The target is an excisionase-family DNA binding domain-containing protein from Eubacteriales.

Target sequence: MDCKEIREMYKLMFAEYPDIVTVKDLQTMLGISRHAAYDLLGEGEISCIRLGNAYKIPKINVINYVLKSPCGQTRVSA

Starting nanobody, numbered sequentially along the chain: EVQLVESGGGVVQPGGSLRLSCAASGFTEPIIFMYWYRQAAGIERELIASISLGGFALYVDSVKGRFTISRDNSENTMYLQMNSLRAEDTGLYYCTALARKSLGPKSYSFQFYWGQGTLVTVSS

Predicted structure:
């Protein structure tokens, strides 16, 4: 899958979710357990911000984790 | 061995209808997205519809209101109901699935799987 197709998927993936998602959202998005979600966040596999007892997870970081693309945040500009 | 098999393609007149099916077999991990792509001759393939594990459907503008994607998780099958077909809908229609694959403890990846395609021809 080329970088153009990946950029198009970034716009469409998880469109029903807000730009910042919760741990519960992450579980539903990826079909994973609560324990697995916390493991991914704690190990830094998906970057997030912790505010008090809440994780604030940028949706784009979830999409990047799923696609694991060289065209992610370091992609070549036109 | 995982497999996606499309069926339901054929020849239809403009204004007609077809229902495509995509049967997924051999998946032991959740399929988090399923998609329909199409490719007309001499053109790059295009995404036309998607459906999430929870049933949330998205469509590109050119098919909105004419096509309906659905999935039956109990049969592990996705459908595309195509109504009001036009000549520009002619092409090879592919099913794809994005599914989780465990690579080991604490290691996940998500892979796209592709079917062989089913041909849709809209001509008078």
């Amino acid at each position: 899958m080329d970088c153009k197709e990946i950029r198009e998927m970034y716009k469409l993936m998880f469109a029903e979710y807000p730009d910042i998602v919760t741990v519960k959202d992450l579980q539903t998005m990826l079909g994973i357990s609560r324990h697995a979600a916390y493991d991914l966040l704690g190990e830094g596999e998906i970057s997030c911000i912790r505010l008090g007892n809440a994780y604030k997870i940028p949706k784009i970081n979830v999409i990047n984790y799923v696609l694991k693309s060289p065209c992610g945040q370091t992609r070549v500009s036109a | 061995e995982v497999q996606l098999v499309e069926s339901g393609g054929g020849v239809v007149q403009p204004g007609g209808s077809l229902r495509l099916s995509c049967a997924a077999s051999g998946f032991t991990e959740p399929i988090i997205f399923m998609y329909w792509y199409r490719q007309a001759a001499g053109i790059e393939r295009e995404l036309i519809a998607s459906i999430s594990l929870g049933g949330f459907a998205l469509y590109v503008d050119s098919v909105k209101g004419r096509f309906t994607i659905s999935r039956d998780n109990s049969e592990n099958t996705m459908y595309l109901q195509m109504n009001s077909l036009r000549a520009e809908d002619t092409g090879l229609y592919y099913c794809t699935a994005l599914a989780r694959k465990s690579l080991g403890p604490k290691s996940y990846s998500f892979q796209f799987y592709w079917g062989q395609g089913t041909l849709v021809t809209v001509s008078s």

None of these binders has been made or assayed, and all structures and effects on binding are predictions.

Trial 1 makes the swap K106S in the binder's CDR3, and predicted affinity rises. The lysine forms a salt bridge with target E43, whereas the serine sits against target A36 and D39 and hydrogen-bonds to D39. A short polar side chain seems to suit this helix better than a long one reaching for a charge. K106S is carried forward into the baseline, the best design so far.

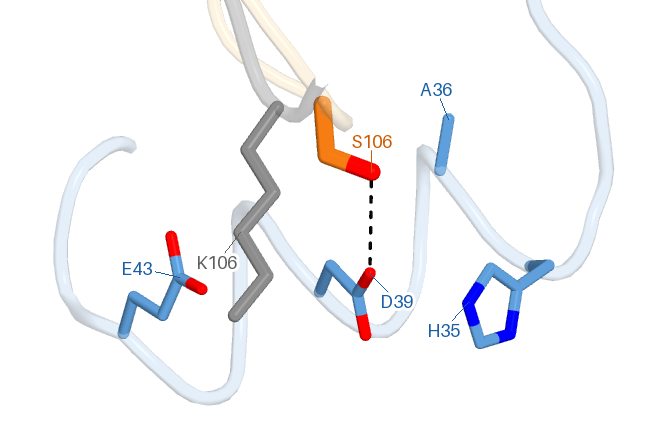
K106S, with the old side chain in gray, the new one in orange and target H35, A36, D39 and E43 in blue. In every panel, a dashed line is a polar contact in that particular model; the text goes by what most predictions agree on, which may be fewer bonds.

Trial 2 combines L58G in CDR2 with S109T in CDR3, and predicted affinity rises again. The leucine rests against target L12, which the glycine only grazes, while position 109 trades a faint contact with target S69 for one with K68. Elsewhere, binder Y37 leaves target M9 and gains a hydrogen bond to target E5. These contacts do not clearly explain the gain, and neither swap can take the credit alone. Both join the baseline.

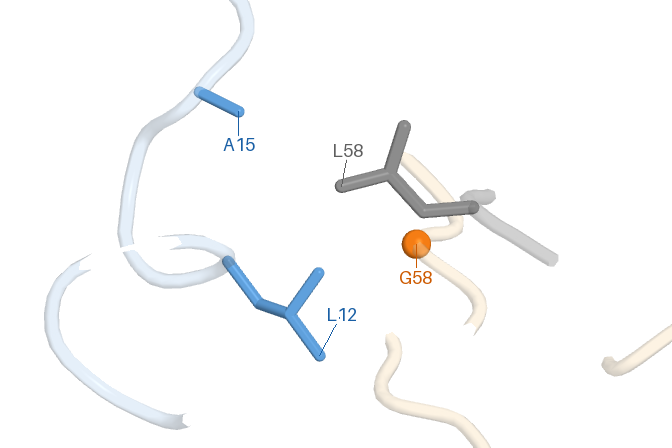
L58G beside target L12 and A15.

With F56G in CDR2, trial 3 sees predicted affinity fall. The phenylalanine ring lies against target A15 and E16, and glycine keeps only a trace of the E16 contact. Binder Y37 also loses its hydrogen bond to target E5. In this setting, the likely cost is packing given up with nothing to replace it.

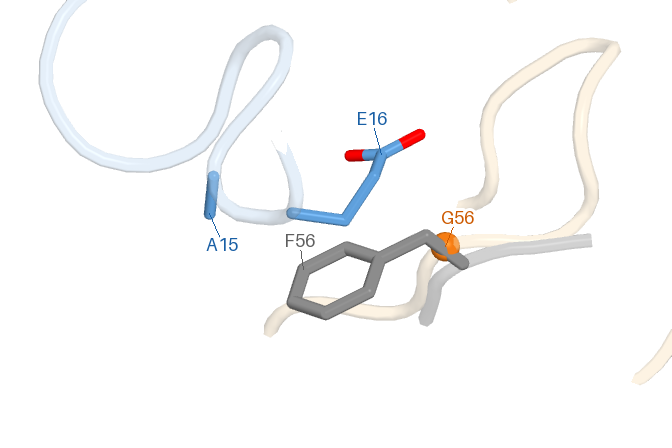
F56G beside target A15 and E16.

Trial 4 tries S106R, and predicted affinity falls sharply. The serine's fit against target A36 and D39 is removed, and the variant cannot be placed reliably on the target, so the arginine's contacts are unknown. Its bulk may be hard to accommodate where serine fits closely.

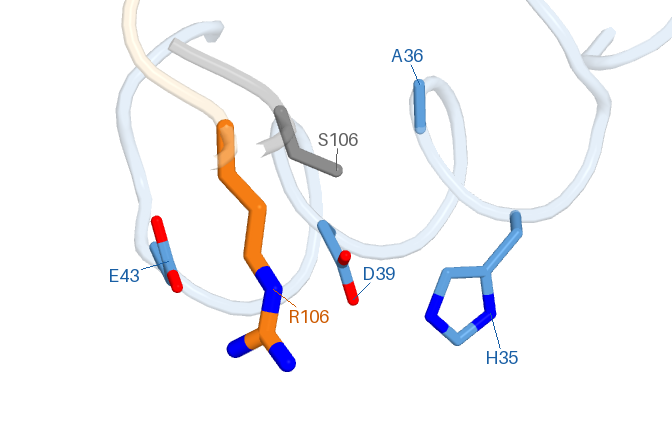
S106R with target H35, A36, D39 and E43.

R100F in CDR3, the swap in trial 5, brings a large fall in predicted affinity. The arginine hydrogen-bonds to the backbone of target L30 and G31 and leans on target I32. Phenylalanine keeps the I32 contact, but its ring cannot donate those bonds, and binder S106 also loses its contact with target A36 and its bond to D39. Hydrophobic contact alone appears insufficient here.

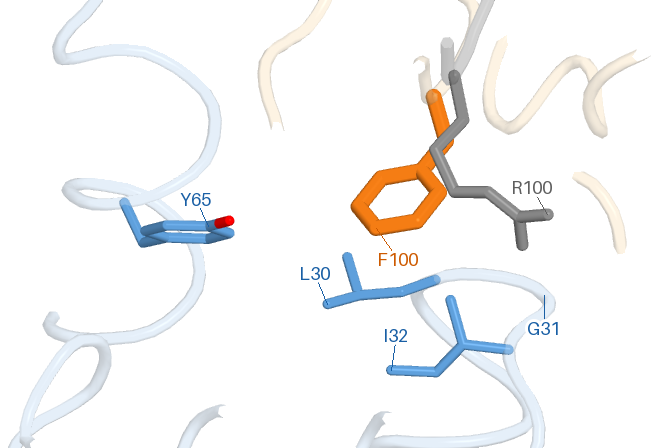
R100F with target L30, G31, I32 and Y65.

Trial 6 pairs F56G with T109S, and predicted affinity falls. As in trial 3, the ring's packing against target A15 and E16 disappears, along with the bond from binder Y37 to target E5. Position 109 only brushes target K68 as either threonine or serine. Since F56G alone gives a similar result, there is no sign that T109S matters much.

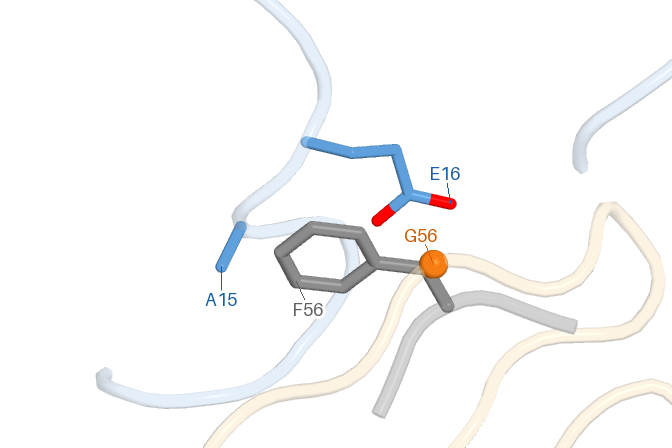
F56G, one swap of the pair, near target A15 and E16.

In trial 7 the swap is Y59R, in CDR2, and predicted affinity falls. Both side chains make only glancing contact with target L12, so the local contacts do not explain the result. The effect may be indirect, since binder Y37 stops both bonding to and resting against target E5.

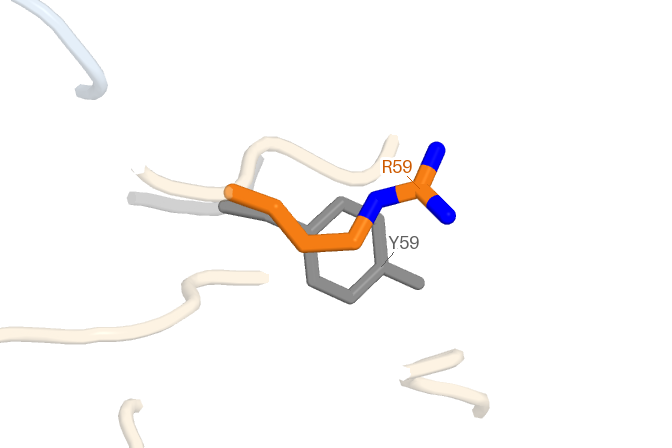
Y59R, with no target residue near enough to draw.

Trial 8 makes S50N/R100Q, and predicted affinity falls steeply. In CDR2, position 50 stays against target L12. Glutamine at 100 merely skims target L30, G31 and I32, without the arginine's backbone bonds, and binder S106 again loses its bond to target D39. The resemblance to trial 5 points toward the loss of R100, although S50N may share the blame.

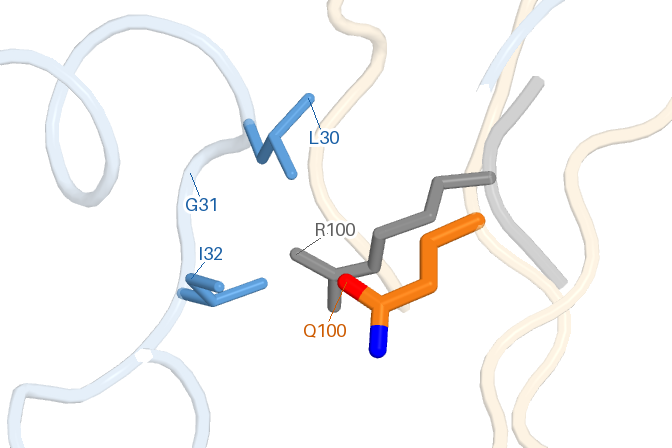
R100Q with target L30, G31 and I32.

For F56K/G58A, both in CDR2, trial 9 shows a large fall in predicted affinity. The lysine lies against target E16 without forming a salt bridge and gives up the ring's contact with target A15. The alanine hardly reaches target L12 and E16, and binder Y37 loses its hold on target E5. A positive charge near E16 is apparently not enough, though the two swaps cannot be judged separately.

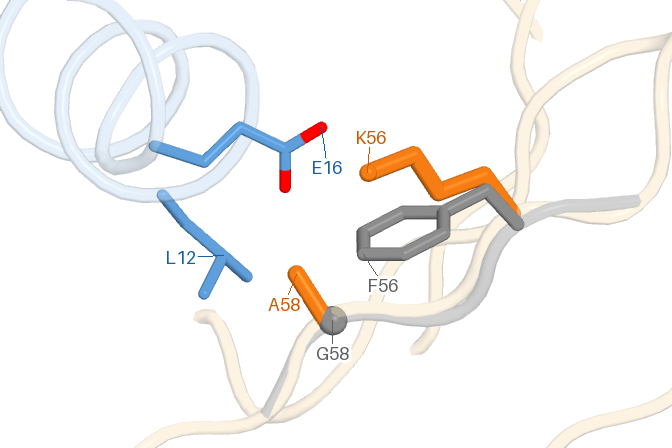
F56K/G58A near target L12 and E16, with the old binder laid onto the new pose.

Trial 10 introduces F110V in CDR3, and predicted affinity falls far below the baseline. The phenylalanine fills a hydrophobic patch formed by target L30, Y65 and V66. With valine, no dependable binding arrangement emerges. The small branched side chain probably cannot span a surface that the ring covers.

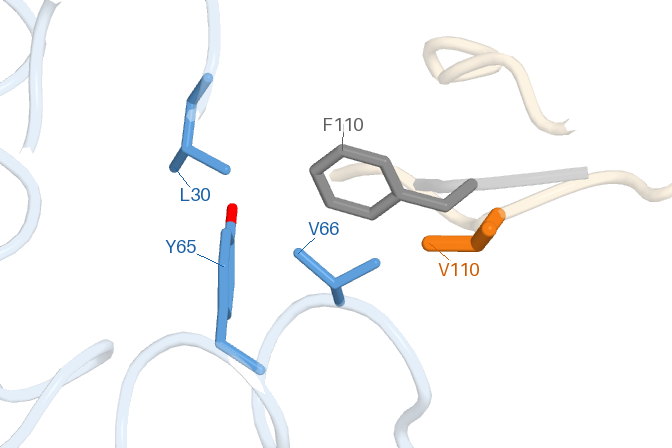
F110V with target L30, Y65 and V66, the variant laid onto the earlier design's pose.

Trial 11 makes two CDR3 swaps, S106R/Y108F, and predicted affinity falls. The binder shifts on the target, and its arginine forms a salt bridge with target D39. F108 keeps the tyrosine's contacts with target I32 and L40 but loses A36 and the backbone hydrogen bond to K68, while binder R100 loses its bond to target L30. The fall is milder than with S106R alone, suggesting that Y108F helps accommodate the arginine. Even so, the new salt bridge does not seem to repay the losses.

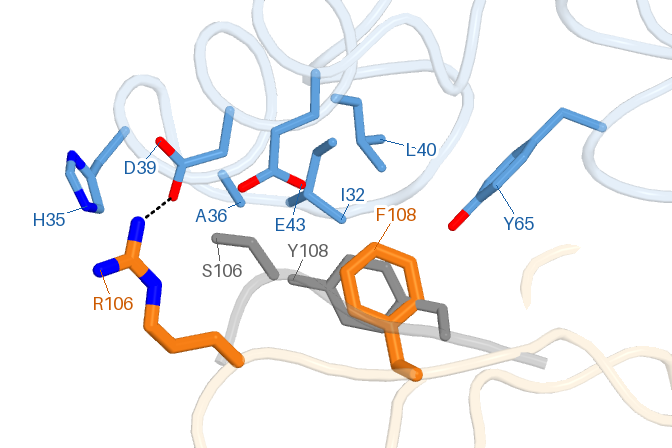
S106R/Y108F with target I32, H35, A36, D39, L40, E43 and Y65.

Y35K/S106L, in trial 12, makes predicted affinity fall sharply. One swap puts a charge in CDR1 where tyrosine rests on target M9, and the other removes the hydroxyl that bonds to target D39. The modelled complex is too uncertain to show new contacts. Either swap, or both, could be responsible.

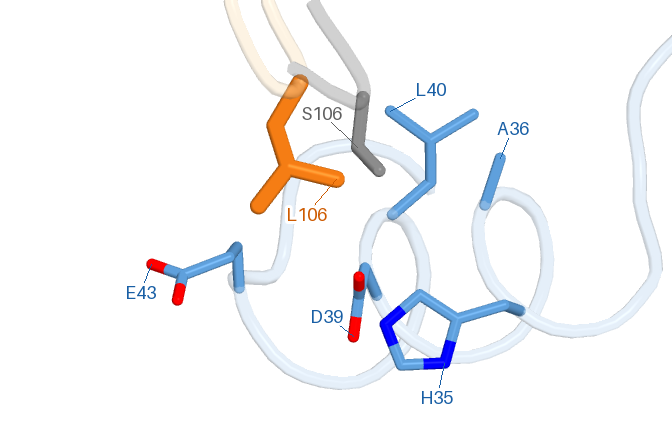
S106L with target H35, A36, D39, L40 and E43.

Trial 13 makes F33G/F56G, in CDR1 and CDR2, and predicted affinity rises. Position 33 gives up its packing against target M13 and F14, and position 56 retains only a light touch on E16. In return, three polar contacts appear: binder S50 hydrogen-bonds to the backbone of target L12, framework L47 makes a backbone hydrogen bond to target E8, and framework E44 forms a salt bridge with target K4.

F56G alone is unfavorable on this same baseline, so adding F33G reverses the outcome, although F33G is never tried by itself. Removing both rings may let this face of the nanobody settle more closely against the target. The bond from binder Y37 to target E5 is lost here too, so it appears dispensable. Both swaps enter the baseline.

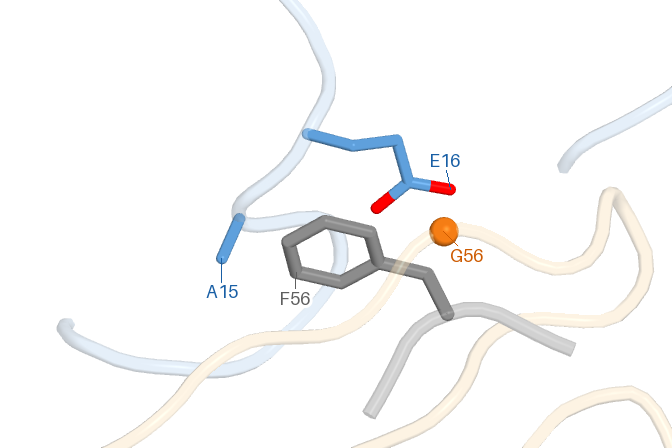
F56G, one of the two glycine swaps, beside target A15 and E16.

Trial 14 tests S52Y/S107V, and predicted affinity falls. In CDR2, S52 hydrogen-bonds to target E16, whereas tyrosine lies against target M13 and F14 and bonds to the backbone of A15. In CDR3, position 107 loses a marginal contact with target Y65. The serine's bond may be worth more than the added packing, but S107V could also contribute.

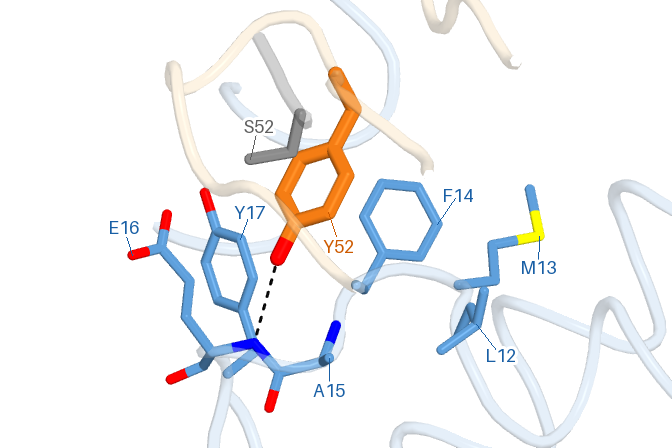
S52Y with target L12, M13, F14, A15, E16 and Y17.

With S52N/S102R in trial 15, predicted affinity falls steeply. Asparagine exchanges the bond to target E16 for contact with M13 and a bond to its backbone. Two gains from trial 13 vanish, the links from binder E44 to target K4 and from binder L47 to target E8. CDR3 position 102 has no lasting target contact in either form, which makes S52N the likelier cause without isolating it.

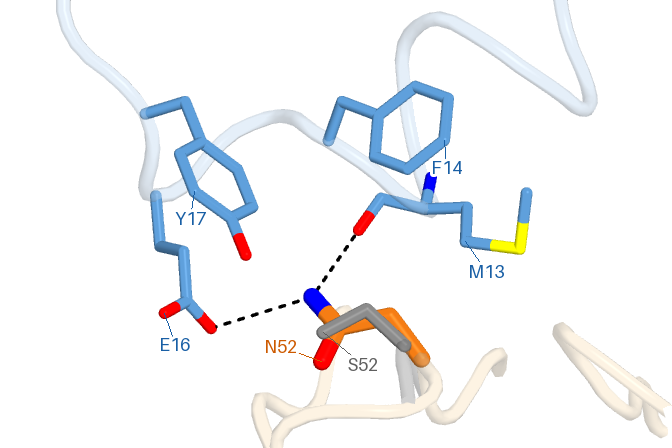
S52N with target M13, F14, E16 and Y17.

Trial 16 combines S52R/R100Y, and the fall in predicted affinity is large. The swaps replace the side chains that bond to target E16 and to the backbone of target L30 and G31, and the variant finds no trustworthy placement. This agrees with the earlier trials at both positions but cannot rank their importance.

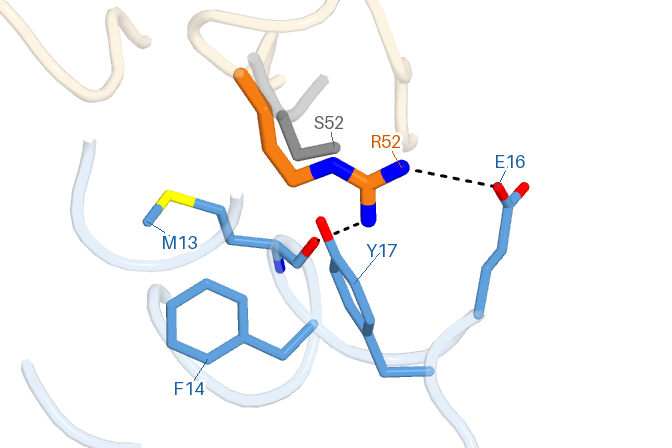
S52R with target M13, F14, E16 and Y17.

Y59L, in trial 17, leaves predicted affinity about level. Leucine, like tyrosine, only skirts target L12. Position 59 seems not to need a ring, and it may tolerate a neutral side chain better than the arginine tried on the earlier baseline. The swap is not kept.

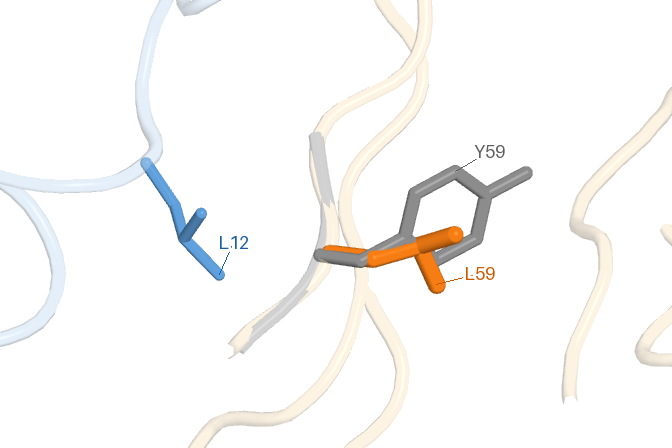
Y59L beside target L12.

The best design overall is the one from trial 13. It carries F33G/F56G/L58G/K106S/S109T, its interface is confidently modelled, and its predicted affinity is far above that of the start.

Final sequence: EVQLVESGGGVVQPGGSLRLSCAASGFTEPIIGMYWYRQAAGIERELIASISLGGGAGYVDSVKGRFTISRDNSENTMYLQMNSLRAEDTGLYYCTALARKSLGPSSYTFQFYWGQGTLVTVSS

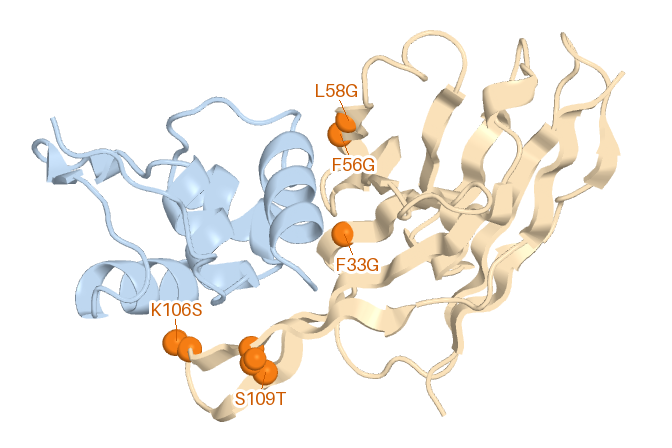
The final complex, with the target in pale blue, the binder in pale orange and the side chains that differ from the start as orange spheres.

Against this target, the predictions favor a CDR3 that combines hydrophobic coverage with well-placed hydrogen bonds. The clearest preferences are a large ring at binder position 110 for target L30, Y65 and V66, arginine at 100 for the backbone of target L30 and G31, and a small polar serine at 106 for target D39. Around them, binder Y108 covers target I32 and L40, L98 meets target V66, and F112 lies on target M1, M9 and L67, though none of these is varied alone.

On the other side of the interface, binder Y35 and L47 cover target M9, and framework E44 and R45 pair with target K4 and E5. Here the predictions favor small residues: glycines at 33 and 56 together, and, on evidence from paired swaps, glycine at 58 and serines at 50 and 52, which bond to target L12 and E16. They disfavor shrinking F110, replacing R100, putting long side chains at 106, enlarging S52, placing arginine at 59, and removing the ring at 56 while F33 remains.